The target is an Hpt domain-containing protein from Ignavibacteria.

Target sequence: MRNNLNSAEFKYIRLDYLDELTGGDEEIMEEMLKLFLENTPVSLKNLGELCTQKNYEELKKAAHKFKPTLSYVGILELEGVVPEIEKLAGEADPEGKIPELLKELAFYCEKGVQEISSYFNKKQE

Starting nanobody, numbered sequentially along its chain: DVQLVESGGGLVQPGGSLRLSCAASESISSSGMDAWYRQGPGEQRELVAVIISEDFAAYADSVKGRFTISRDNAKNMVYLLMSNLRPEDTAVYYCNRNGLNPWGQGTQVTVSS

Modelled complex:
Amino acid sequence: MRNNLNSAEFKYIRLDYLDELTGGDEEIMEEMLKLFLENTPVSLKNLGELCTQKNYEELKKAAHKFKPTLSYVGILELEGVVPEIEKLAGEADPEGKIPELLKELAFYCEKGVQEISSYFNKKQE
Amino acid sequence: DVQLVESGGGLVQPGGSLRLSCAASESISSSGMDAWYRQGPGEQRELVAVIISEDFAAYADSVKGRFTISRDNAKNMVYLLMSNLRPEDTAVYYCNRNGLNPWGQGTQVTVSS
């Protein structure tokens, strides 16, 4: 990485894939990180509401749509989590496991949001 | 092996518009990321646009506000709508779908002054 993102200290966020995709273009990478910040809280809220409503058809679709956004920020602790939510929603969550997976998803996504927000706040200084 | 075929290029005057298309020989997962790159004369290939979903895309600063990436999963197609074209946009344009290799032949866009 050949930009200010190289100096960033991320604990949960991994930019390896984003760097490869963009060829290290800082402006595009930052735009994609801003998209993650803007849309992740909305997506998490929507997934939670659909789960509470037991609307598994729409929950499966929403989980499917969220996968690409999560994939480019590289949070290893979430590997497999959204695909599992999608799978269980397709089965109408017979053992009631989706609420626990959503808590795990929210926890690590919030860590990622905090790290990326901190990066942009420091850059403005 | 998935084959990518770019089309829709051509000669256009400054200020004009073109729509580029990217076809794939096989169905490609809609959960991946798709992108357009370009390579101008004597330049390295550079990312122009990337689409994560219908609602989320990112663009190089040089094309923001002029180019729009989109895709139609039912048709297995990715598009690049280019408007207000400039001579600097002259390049061979390549798509990349879901990180697949190899690259296609590309489609030439020439914006004549």

All structures and binding outcomes here are computed predictions, and however plausible they look, none has been measured.

Does V50A damage binding? In the starting design, our first parent, this CDR2 valine rests against the target's M32.

Prediction: It does, and binding suffers. The variant has no reliable modelled position on the target. Alanine has two fewer methyl groups than valine, so it probably leaves a gap beside the methionine.

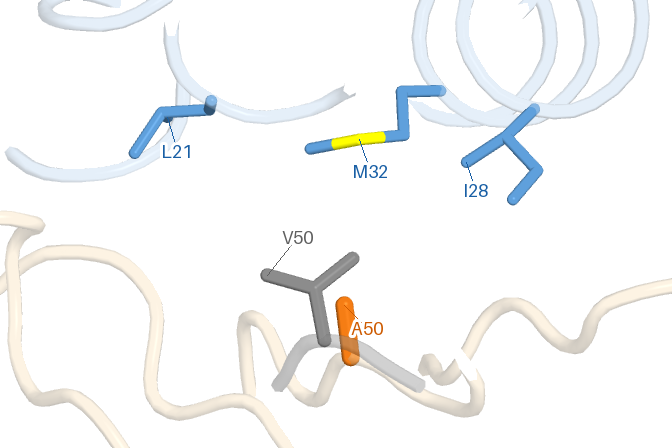
V50A near target L21, I28 and M32, with the old side chain in gray, the new one in orange and target residues in blue. Each close-up shows one of several predicted models, with close polar atoms joined by dashes; the description keeps to bonds found in a majority of the models.

With S30Q+I52F, would the nanobody hold on more firmly? Its S30, in CDR1, hydrogen-bonds to target H64, while I52, in CDR2, nestles among target M32, L35 and Y72.

Prediction: No, far less firmly. No convincing complex emerges. Glutamine may be too long to keep the hydrogen bond, or phenylalanine too bulky for the isoleucine's niche, but the pair cannot tell us which matters.

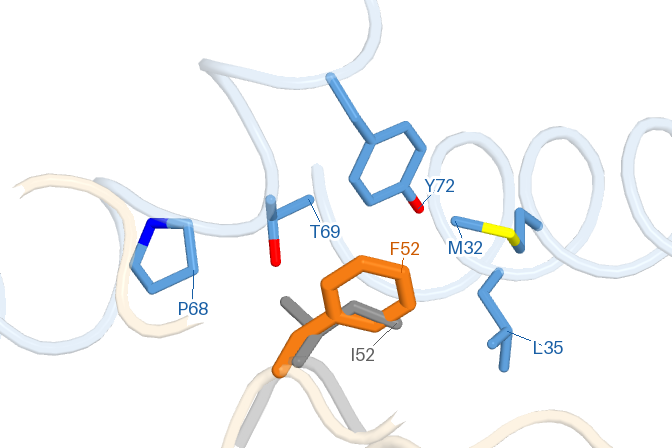
The I52F substitution among target M32, L35, P68, T69 and Y72.

Is I52H an improvement on the parent? It replaces only the isoleucine that touches target M32, L35 and Y72.

Prediction: No, it is a large step backward. Again the binder cannot be placed with any confidence. A flat, polar histidine ring is likely a poor substitute for a branched hydrocarbon on such a greasy patch.

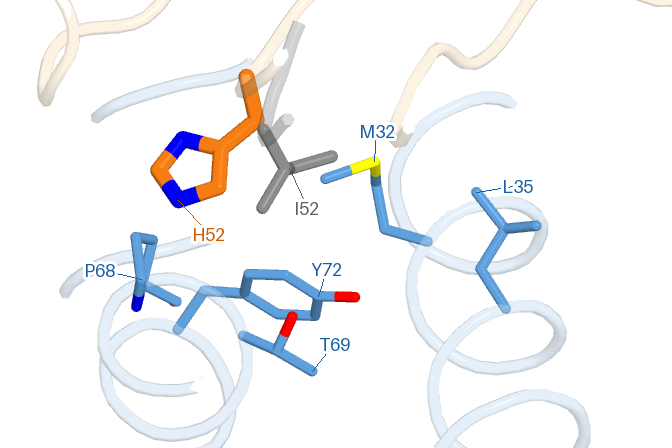
I52H with target M32, L35, P68, T69 and Y72 around it.

What is S31A+M33L likely to do to binding? Both positions are in CDR1, where S31 grazes target H64 and P68, and M33 lies against target Y17 and L21.

Prediction: Likely enhance it greatly, and this variant becomes the parent. A31 now contacts target K67, while L33 keeps target Y17 and trades L21 for Y72. Alanine may suit the hydrocarbon stem of the lysine, and leucine has less flexibility to lose on binding than methionine, though neither substitution can take the credit alone.

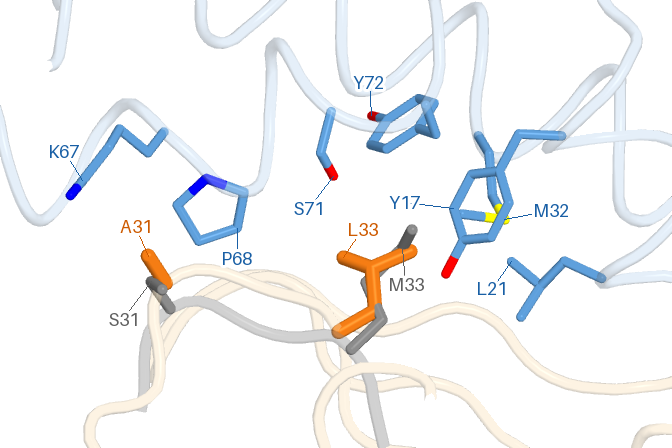
S31A+M33L beside target residues including Y17, L21, K67 and Y72.

Does L33I leave the target more firmly bound? The parent's CDR1 leucine touches two target tyrosines, Y17 and Y72.

Prediction: No, about as firmly, so the parent keeps L33. Isoleucine reaches both tyrosines and adds target L21. Elsewhere, binder A31 gains contact with target H64 and P68, but binder V50 loses target M32. These gains and losses may roughly cancel.

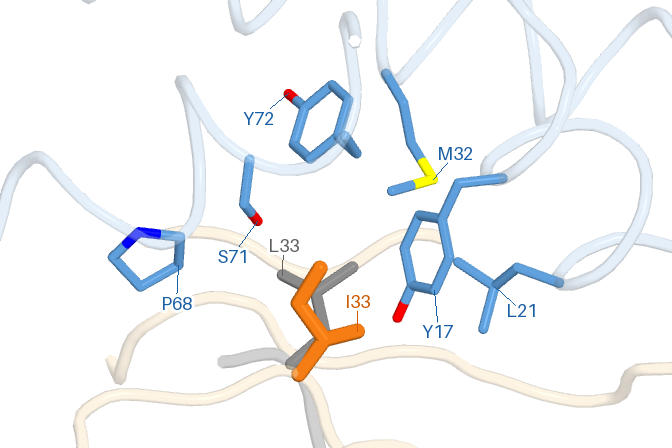
L33I and its target neighbours, including Y17, L21 and Y72.

Does L33R+Y59L harm binding? It replaces that same leucine against target Y17 and Y72, along with a CDR2 tyrosine that only brushes target I28 and E31.

Prediction: It does, and severely. The nanobody docks differently, with R33 against target P41 and salt-bridged to E110, and L59 just reaching target F107. A charged arginine is probably unwelcome in the original hydrophobic site, although Y59L may contribute. A new salt bridge is not in itself a sign of progress.

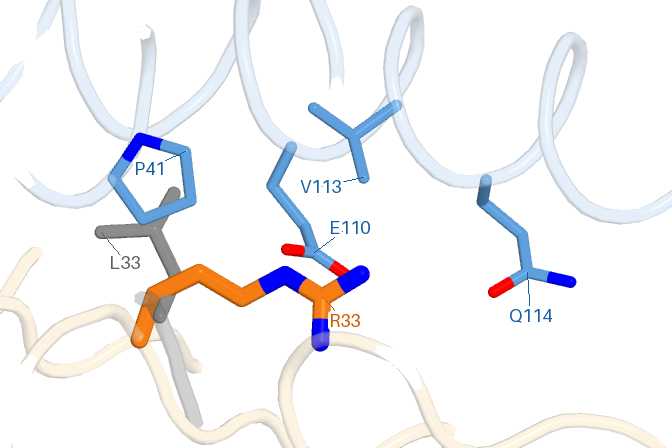
L33R near target P41, E110, V113 and Q114, with the old binder laid onto the new pose.

Would the binder grip more firmly if it carried L33V+S53T? L33 sits against target Y17 and Y72, whereas S53, in CDR2, has no consistent contact with the target.

Prediction: Yes, more firmly, and both substitutions pass into the new parent. V33 touches target L21 and Y72, T53 still has no steady partner, and binder F56 loses a contact with target N39. The contacts do not readily explain the gain. Both new residues branch close to the backbone and might steady their loops, but their effects cannot be separated.

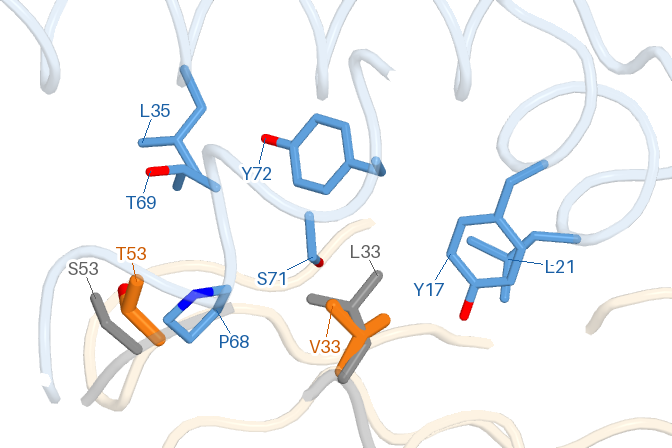
L33V+S53T with target residues including Y17, L21, L35 and Y72.

Does V50K improve on this parent? It puts a lysine where the CDR2 valine meets target M32.

Prediction: No, it is a major setback. The variant finds no dependable binding arrangement. Burying a charge beside methionine would mean stripping away its water with little in return, which probably explains the loss.

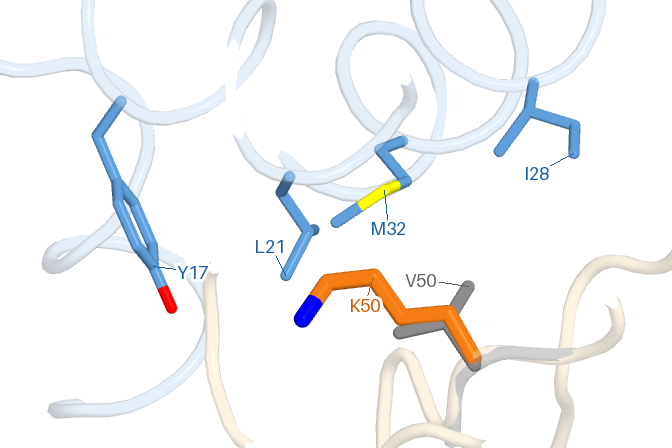
V50K laid onto the earlier design's pose, near target Y17, L21, I28 and M32.

What effect should we expect from G32K? This CDR1 glycine makes only glancing contact with target P68.

Prediction: Likely weaker binding. Despite its length, lysine does no more than skim the same proline, and binder V50 loses its contact with target M32. Glycine can adopt backbone shapes that other residues resist, so replacing it may disturb the fit nearby.

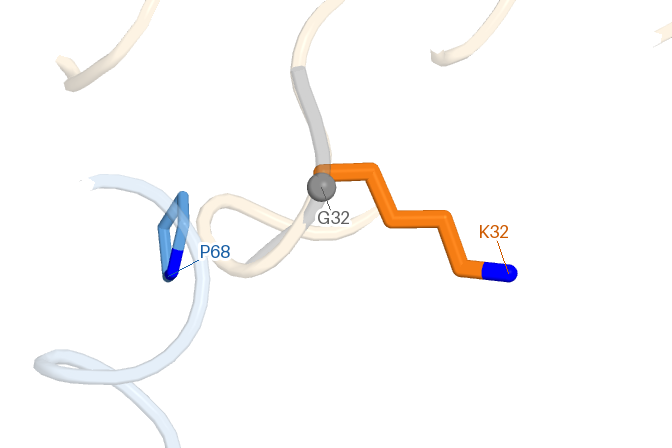
G32K next to target P68.

Is the target held more tightly with A31T+G99S? In the current parent, A31 of CDR1 lightly touches target H64, K67 and P68, and G99 of CDR3 just reaches target Y17.

Prediction: No, about as tightly, and neither substitution is kept. T31 settles against target K67, while S99 leans on target Y17 and hydrogen-bonds to it. That bond may simply replace one with water, bringing little net benefit, or the two substitutions may offset each other.

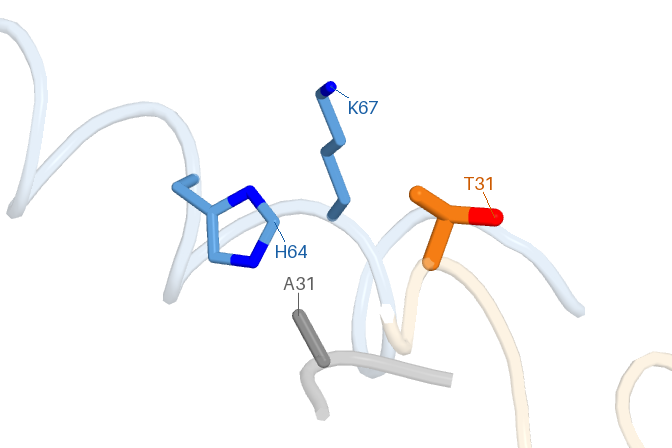
A31T beside target H64 and K67, with the old binder laid onto the new pose.

Does G32D+F56Y weaken binding? The binder's G32 grazes target P68, and F56, in CDR2, lies across target E31 and L35.

Prediction: It does, by a wide margin. D32 has no stable contact, and Y56 retains only target L35. The backbone of binder N98 gains a hydrogen bond to target Y17, but binder V50 parts from target M32. That loss also accompanies G32K, which hints that removing the glycine is a problem, though the tyrosine's added hydroxyl could hurt too.

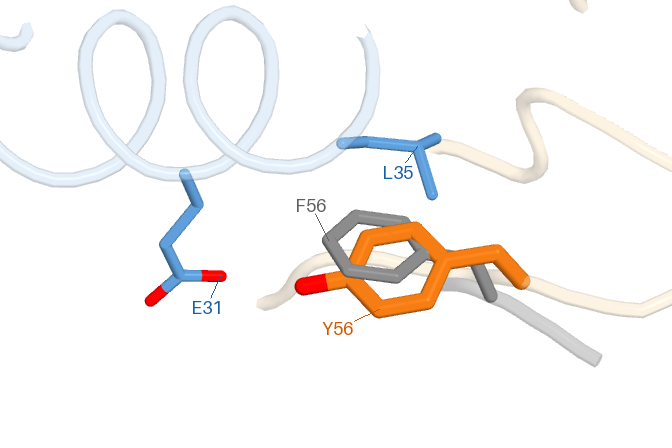
F56Y alongside target E31 and L35.

If the nanobody had A58N, would it hold on more firmly? In the parent, this small CDR2 residue is only just in touch with target I28 and E31.

Prediction: No, much less firmly. The binder adopts another pose, in which N58 contacts target K103 and F107 and hydrogen-bonds to the K103 backbone. The move suggests that the original interface has trouble accommodating a larger, polar side chain here.

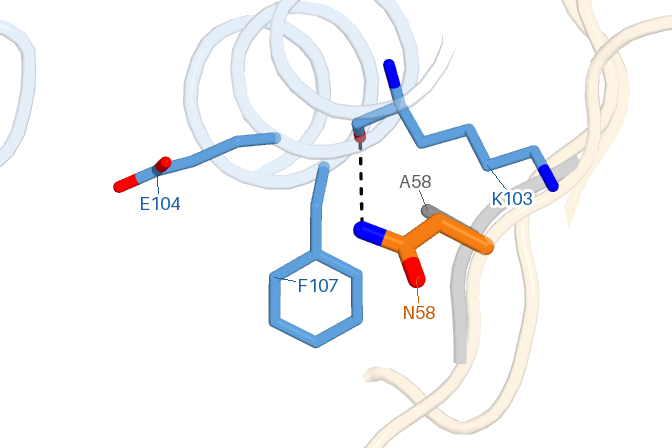
A58N near target K103, E104 and F107, with the old binder laid onto the new pose.

Is G32D+I52M a step up from the parent? Binder G32 skims target P68, while I52 now fits among target M32, L35, P68, T69 and Y72.

Prediction: No, it is a long step down. D32 again finds no steady partner, M52 loses target P68 and T69, and the binder's framework K64 loses a salt bridge to target E27. Unbranched methionine may fill the niche less well than isoleucine. However, both variants containing G32D fare badly, so the aspartate could account for much of the drop.

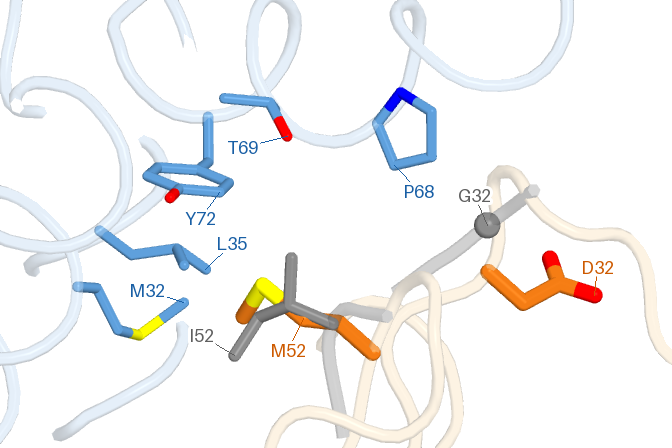
G32D+I52M with target M32, L35, P68, T69 and Y72.

How is F56L likely to affect binding? The parent's CDR2 phenylalanine rests on target E31 and L35.

Prediction: It likely strengthens it, and the variant takes over as parent. L56 contacts target N39 instead. Binder V33 picks up target Y17, and target K65 gains both a contact with binder T53 and a salt bridge with binder D55, although the bridge from binder K64 to target E27 is lost. The smaller leucine may let CDR2 settle closer, so that much of the benefit comes through its neighbours.

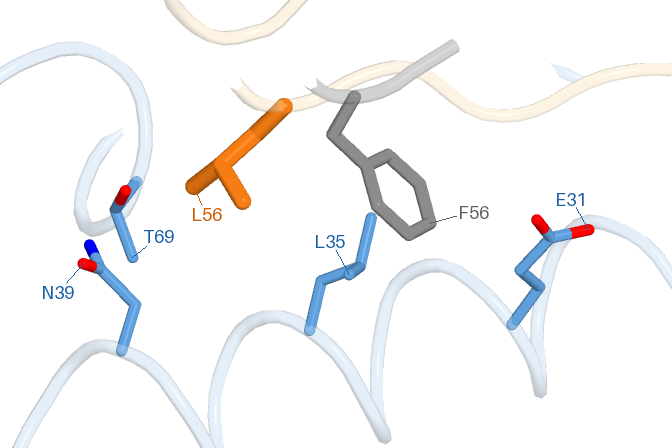
F56L among target E31, L35, N39 and T69.

Does A58G give a firmer hold on the target? In this parent, the CDR2 alanine presses against target E31.

Prediction: No, a far looser one. G58 only brushes target E31 and L35. Losing the methyl group probably removes useful packing and makes the backbone more flexible. Together with A58N, this suggests a spot with room for a small side chain and a need for one.

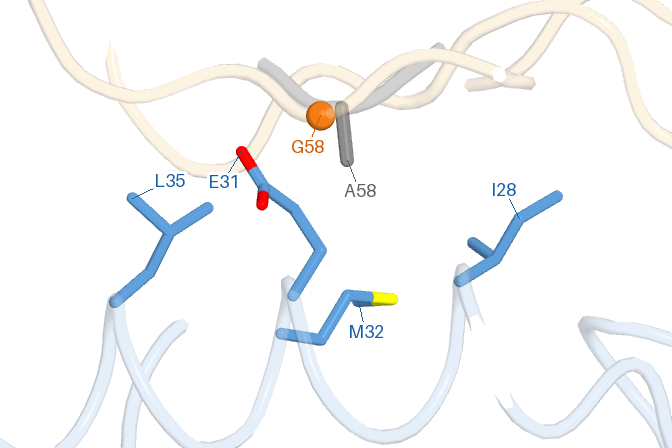
A58G facing target I28, E31, M32 and L35.

Does V50M+Y59H impair binding? Within CDR2, V50 contacts target M32, and Y59 sits at the fringe of target I28 and E31.

Prediction: It does, and binding suffers greatly. M50 reaches target L21 as well as M32, binder A58 also gains target M32, and H59 remains marginal. Meanwhile, binder S30 loses its hydrogen bond to target H64, and binder V33 and I52 lose target Y17 and T69, respectively. The longer methionine may wedge the surfaces apart, though a cost from Y59H cannot be excluded.

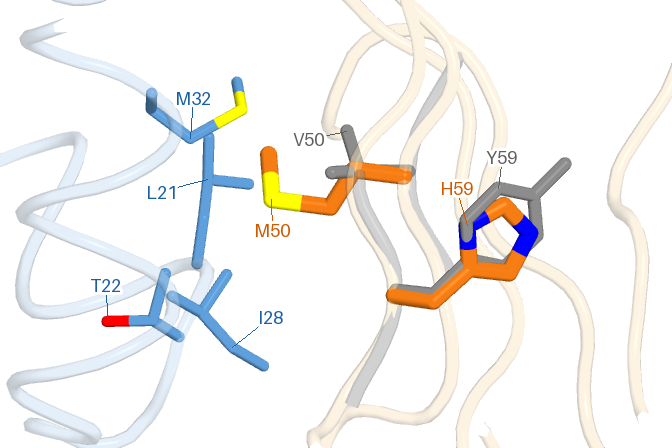
V50M+Y59H near target L21, T22, I28 and M32.

The best design overall carries S31A+M33V+S53T+F56L. It has a confidently modelled interface and is predicted to bind far better than the starting nanobody.

Final sequence: DVQLVESGGGLVQPGGSLRLSCAASESISSAGVDAWYRQGPGEQRELVAVIITEDLAAYADSVKGRFTISRDNAKNMVYLLMSNLRPEDTAVYYCNRNGLNPWGQGTQVTVSS

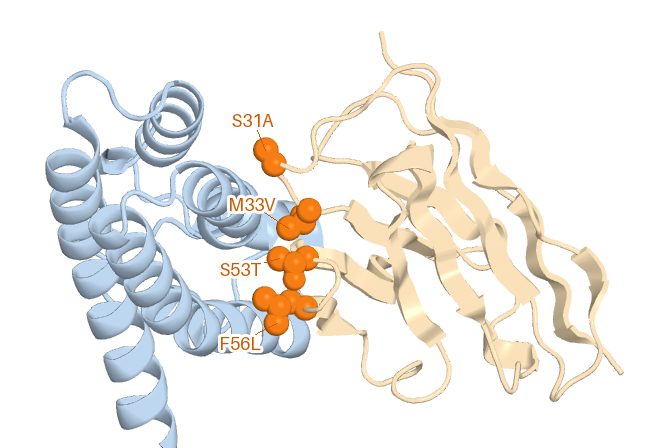
The whole final complex, with the target in pale blue, the binder in pale orange and side chains that differ from the start as orange spheres.

For this target, the predictions favor compact hydrophobic side chains fitted closely to its helices. At the centre, binder V33 covers target Y17 and L21, binder V50 meets target M32, and binder I52 spans target M32, L35, P68, T69 and Y72. Around them, the binder's A31, L56 and A58 contact the target's K67, N39 and E31, respectively, and framework L47 rests on target T22 and I28. Leucine in place of phenylalanine at binder position 56 is the one gain traced to a single substitution.

Polar contacts complete the modelled interface. Binder S30 hydrogen-bonds to target H64 and framework Y37 to the backbone of target L21, while binder D55 and K64 form salt bridges with target K65 and E31. Binder D61 remains near the like-charged target E27, a possible repulsion that no variant tests.

The predictions favor keeping the binder's G32, V50, I52 and A58, since every variant that alters one fares worse, albeit sometimes with a second substitution alongside. They argue against putting charged or polar groups into the hydrophobic centre, adding bulk there, or trimming V50 and A58. Extra contacts alone are a poor guide, and the favored side chains appear to be those that fit while letting their neighbours reach the target too.